Editing a minibinder against PTS sugar transporter subunit IIB

The target, bacterial PTS sugar transporter subunit IIB: MSGTWQLRIDERLIHGQVVLGCCMSSHVRRMVLLDDTIAASEFEQELYSLGIEPEQNLEFLGVAECAERMQSPPPENTMIVMRSPLVALELVQAGAPVQRICIGGLNYRHGSRRLLDYVHVTPEEEVALRELLAAGIALECRQVPASEGTDLSCLL

The starting binder, a 68-residue minibinder: GDREDEAAELLAIVFQEIESLKKNGKKEKELREELKQIFADVLKYRPGDDADRLRDEFIEVFRAAEKQ

The target site has a helical stretch presenting Phe43, Leu47 and Tyr48 alongside acidic Glu44 and Glu46, with Leu50 in the following loop. Another loop supplies Arg12, Ile14 and His15. The binder meets them with its second and third helices. All structures and binding effects here are computed, and none has been tested experimentally. Each candidate is compared with the parent, the best design so far, and edited positions always belong to the binder.

The first candidate has isoleucine in place of Phe58, in the third helix. Assuming the binder acquires this edit, the complex is predicted to be much more stable. Phenylalanine only grazes the target's Phe43 and Leu47, whereas isoleucine rests against both, suggesting that the compact, branched shape fits better. Elsewhere, binder Arg63 reaches target Thr37, and binder Asp52 loses its hydrogen bond to the target's Gly16 backbone. This becomes the parent.

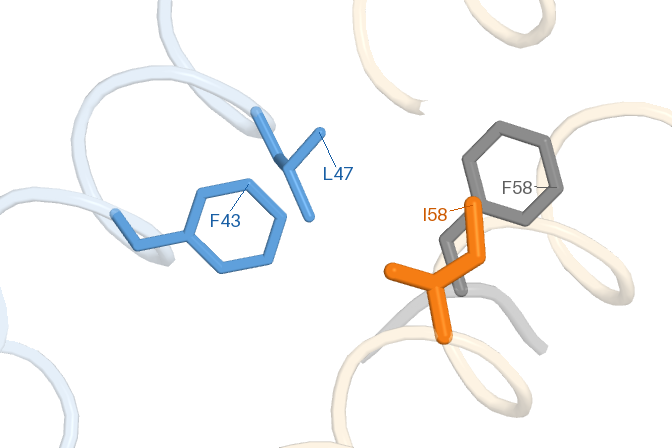
Isoleucine (orange) in place of Phe58 (gray), beside target Phe43 and Leu47 (blue). Each close-up shows one of several predicted models, with close polar atoms joined by dashes; some don't hold up in repeat predictions, and the text doesn't count them.

Next come phenylalanine in place of Lys36, asparagine in place of Asp49 and glutamine in place of Arg63. What these edits do, basically, is sharply reduce predicted binding. The old residues form salt bridges with target Glu46, Arg12 and Glu44, respectively, and all are lost. Phe36 lies against target Leu47 and Leu50, and Gln63 hydrogen-bonds to Glu44, but these apparently cannot replace the charge pairing.

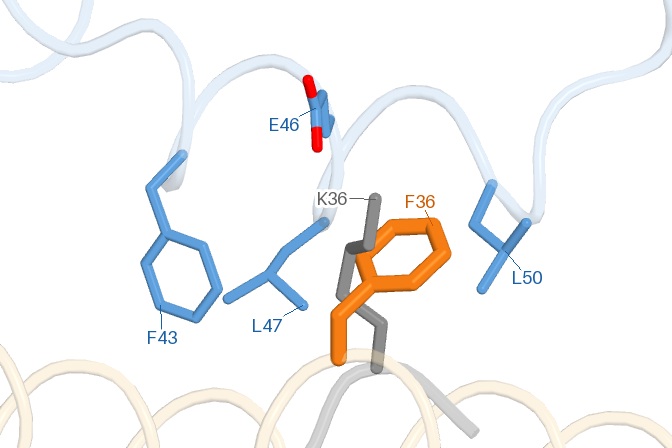
Phenylalanine in place of Lys36, with target Phe43, Glu46, Leu47 and Leu50.

In the variant with threonine in place of Leu43 and tryptophan in place of Asp52, the binder's modeled hold is weaker. The shorter threonine, in the second helix, hardly reaches target Leu50. Tryptophan meets target His15, Gly16 and Gly51 but gives up the aspartate's salt bridge to Arg12. Either loss could be responsible.

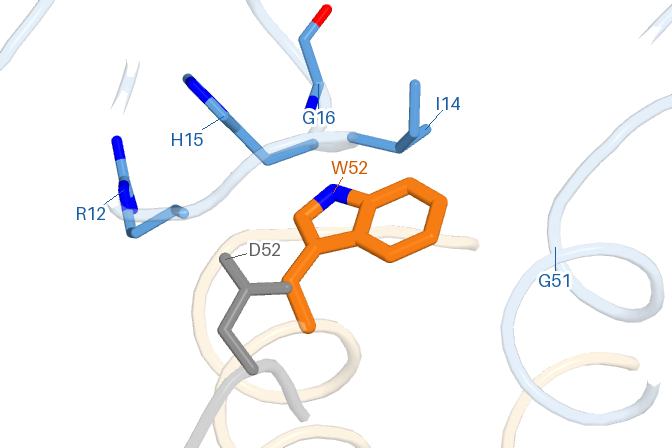
Tryptophan in place of Asp52, with target Arg12, Ile14, His15, Gly16 and Gly51.

The change to tyrosine in place of Leu43 and leucine in place of Phe62 seems to hurt predicted binding. Tyrosine contacts target Gly51 instead of Leu50, while position 62, in the third helix, stays against target Phe43. Losing the leucine-to-leucine contact is a plausible cost, though the edits are not separated.

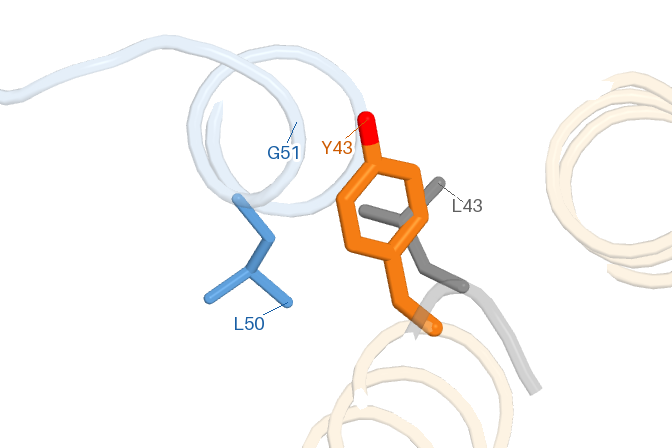
Tyrosine in place of Leu43, near target Leu50 and Gly51.

The candidate with lysine in place of Ile13 is expected to keep about the parent's affinity. This first-helix position has no lasting target contact with either side chain. The parent stays.

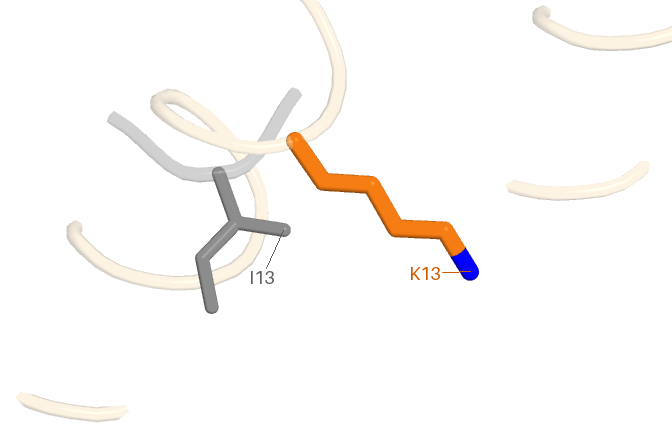
Lysine in place of Ile13, with no target residue close enough to be drawn.

With glutamine in place of Arg55, the complex is predicted to be far less stable. The long arginine stem lies along target Leu47 and Tyr48 from the third helix. The variant cannot be placed reliably on the target, so its contacts are unknown, but arginine's reach, charge or both appear important.

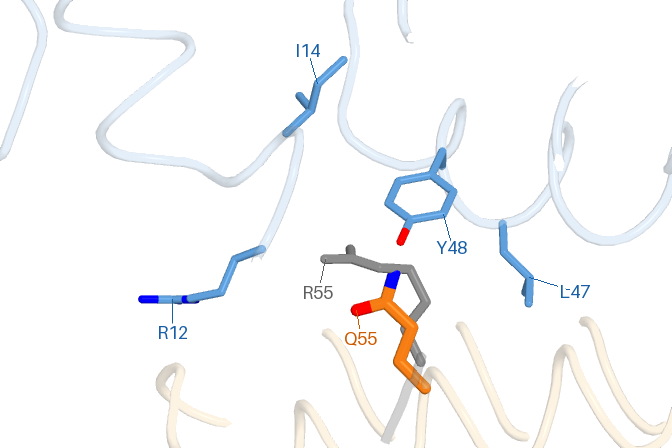
Glutamine in place of Arg55, overlaid on the parent's pose, with target Arg12, Ile14, Leu47 and Tyr48.

What glutamate in place of Gly48 and tyrosine in place of Phe62 do is reduce computed binding. The loop glycine only brushes target Arg12, glutamate hydrogen-bonds to the target's Gly16 backbone, and tyrosine keeps the contact with target Phe43. These contacts do not explain the decline; losing glycine's backbone freedom might contribute.

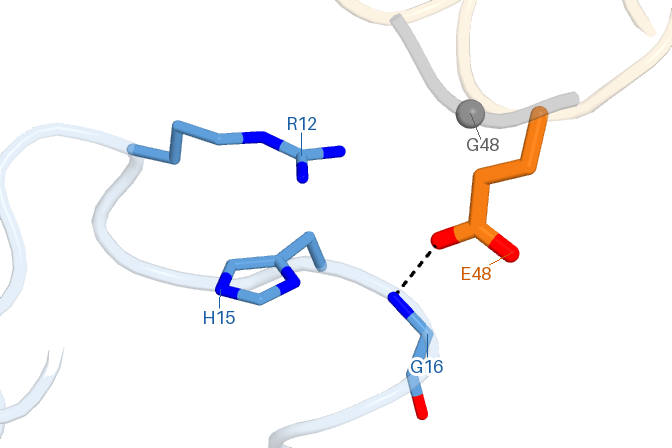
Glutamate in place of Gly48, near target Arg12, His15 and Gly16.

With leucine in place of Phe39, lysine in place of Ala40 and methionine in place of Phe62, the binder's predicted hold is stronger. Position 39 still covers target Leu47 and Leu50, position 40 still skims Leu50, and position 62 still meets Phe43. Binder Lys36 gains contact with target Leu47. Flexible side chains may settle here better than rigid rings, but no single edit can be credited. All three pass into the new parent.

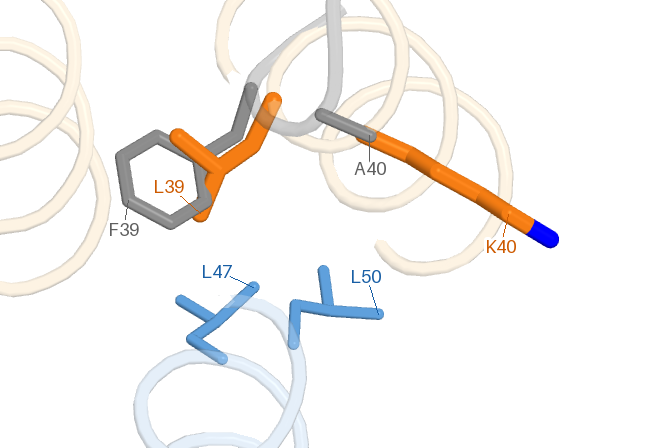
Leucine in place of Phe39 and lysine in place of Ala40, beside target Leu47 and Leu50.

The change to glutamine in place of Lys36, methionine in place of Lys40 and glutamate in place of Arg55 seems to hurt predicted binding badly. No dependable bound arrangement emerges. In the parent, Lys36 pairs with target Glu46, and Arg55 hydrogen-bonds to the target's Ile14 backbone while lying along Leu47 and Tyr48. Given the earlier glutamine result, losing Arg55 could be enough.

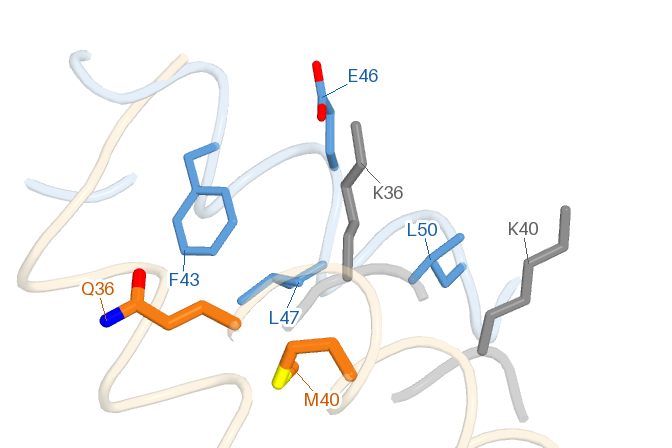
Glutamine in place of Lys36 and methionine in place of Lys40, overlaid on the parent's pose, with target Phe43, Glu46, Leu47 and Leu50.

The candidate with histidine in place of Asp49 is expected to roughly match the parent's affinity. This third-helix position trades a salt bridge to target Arg12 for a glancing contact. That bridge looks dispensable, perhaps because binder Asp52 also pairs with Arg12. The edit is not kept.

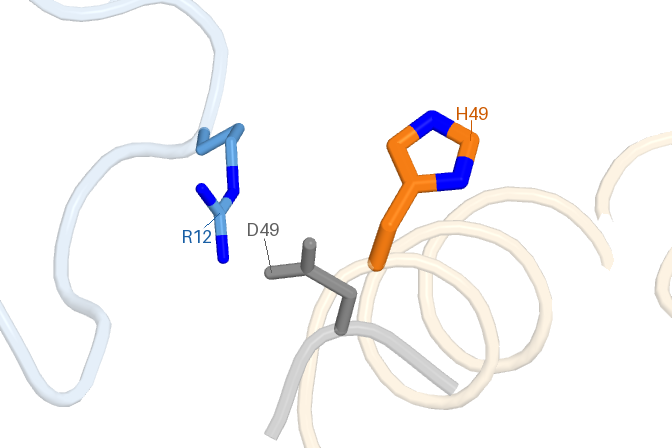
Histidine in place of Asp49, next to target Arg12.

Assuming the binder acquires glutamate in place of Arg32 and isoleucine in place of Val42, both in the second helix, the modeled complex is about as stable as before. Position 32 leans on target Phe43 with either charge, probably through its carbon stem, and position 42 makes no persistent target contact. The parent stays.

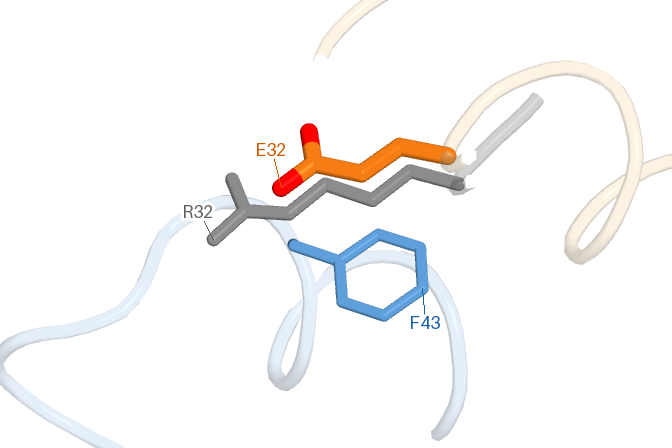
Glutamate in place of Arg32, beside target Phe43.

What lysine in place of Leu43, asparagine in place of Asp52 and leucine in place of Ile58 do is greatly reduce predicted binding. Lysine still contacts target Leu50 but brings charge to a nonpolar spot. Asparagine keeps target His15 and loses the Arg12 salt bridge. Leucine, despite matching isoleucine in size, scarcely reaches target Phe43 and Leu47. Each could contribute.

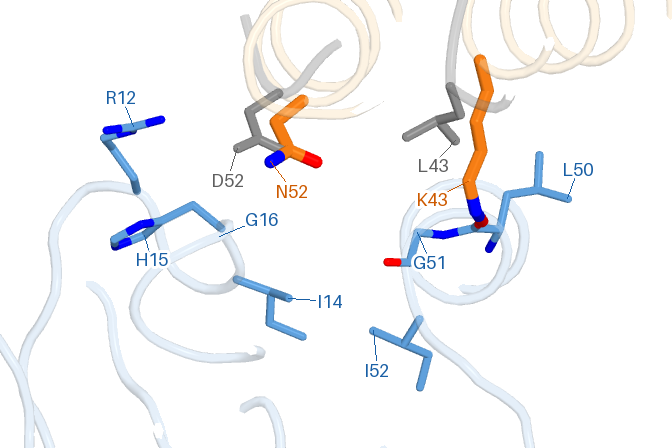
Asparagine in place of Asp52 and lysine in place of Leu43, with target residues including Arg12, His15, Leu50 and Gly51.

In the variant with alanine in place of Val14 and glutamate in place of Arg32, the computed hold is stronger. Position 14, in the first helix, has no regular target contact, and position 32 stays against target Phe43. Binder Lys40 settles onto target Leu50, while binder Lys36 loses some contact with Glu46. Glutamate brought no gain alongside Ile42, so alanine may help indirectly, but the contacts leave the cause unclear. Both edits enter the parent.

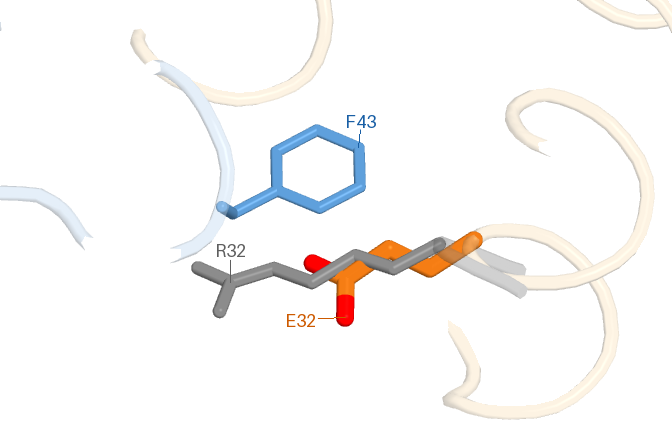
Glutamate in place of Arg32, with target Phe43.

The change to alanine in place of Leu39 and asparagine in place of Asp49 seems to hurt modeled binding. Alanine leaves target Leu47 and Leu50 largely uncovered, and binder Lys36 loses Leu47 too. Asparagine swaps the salt bridge to target Arg12 for a hydrogen bond. Since histidine is tolerated at 49, the lost hydrophobic bulk is the likelier cause.

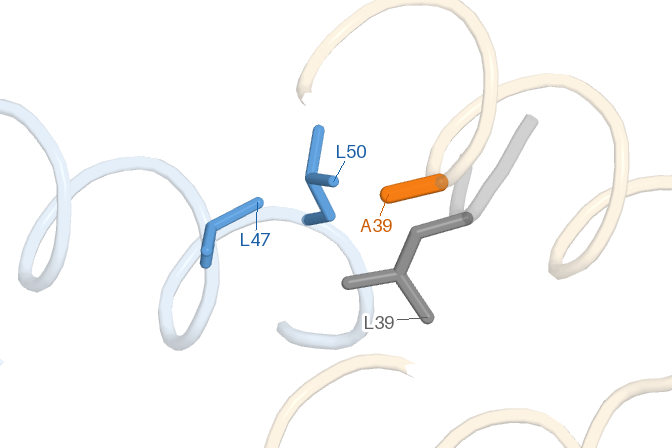
Alanine in place of Leu39, facing target Leu47 and Leu50.

The candidate with arginine in place of Lys40, glutamate in place of Asp52 and lysine in place of Arg55 is predicted to lose affinity. Every charge is preserved, and position 40 keeps target Leu50. However, the longer glutamate loses the salt bridge to target Arg12, and lysine stays along Leu47 and Tyr48 without arginine's hydrogen bond, which in this parent goes to the Leu47 backbone. Binder Glu33 also comes near the like-charged target Glu46. Geometry appears to matter as well as charge.

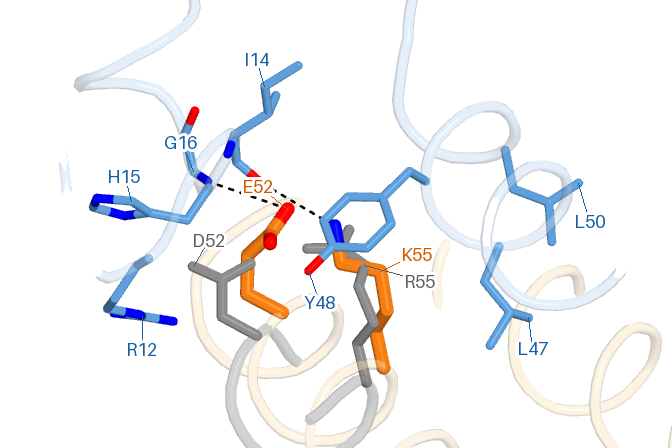
Lysine in place of Arg55 and glutamate in place of Asp52, with target residues including Arg12, His15, Leu47 and Tyr48.

With phenylalanine in place of Arg63, the complex is expected to be much less stable. Arginine contacts target Thr37 and forms a salt bridge with Glu44, whereas the ring lies against target Phe43. Added hydrophobic contact is evidently a poor exchange for that charge pair.

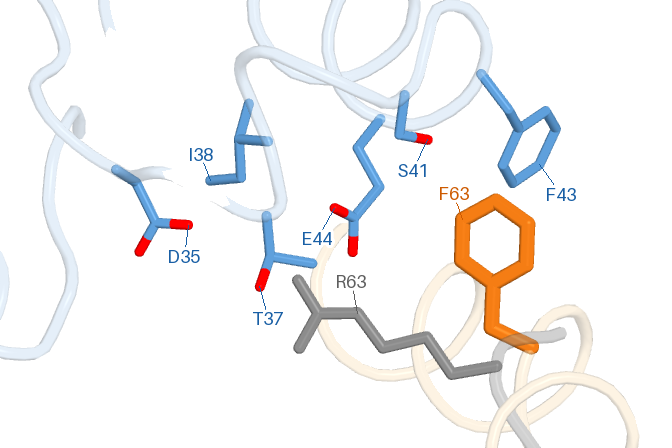
Phenylalanine in place of Arg63, with target residues including Thr37, Phe43 and Glu44.

The best design carries Ala14, Glu32, Leu39, Lys40, Ile58 and Met62, and is predicted to bind far better than the start, with a confidently modeled interface: GDREDEAAELLAIAFQEIESLKKNGKKEKELEEELKQILKDVLKYRPGDDADRLRDEIIEVMRAAEKQ

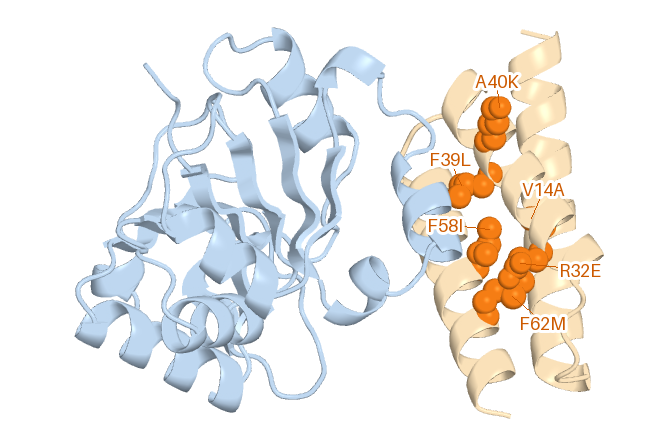
The final complex, with the target pale blue, the binder pale orange and side chains that differ from the start as orange spheres.

The predictions favor a close-fitting nonpolar cover over target Phe43, Leu47 and Leu50. On the binder, isoleucine at 58 has the clearest support, while leucine at 39 and 43 and methionine at 62 rest on combined edits. Around that patch, they favor Arg55 along target Leu47 and Tyr48 with a backbone hydrogen bond, and Arg63 paired with target Glu44. Less directly, they support binder Asp52 opposite target Arg12 and Lys36 opposite target Glu46. Binder positions 13, 32 and 49 look more tolerant. The predictions argue against replacing Arg55 or Arg63, shrinking the side chains that cover the target's leucines, or assuming that a larger ring or a same-charge substitute will fit as well.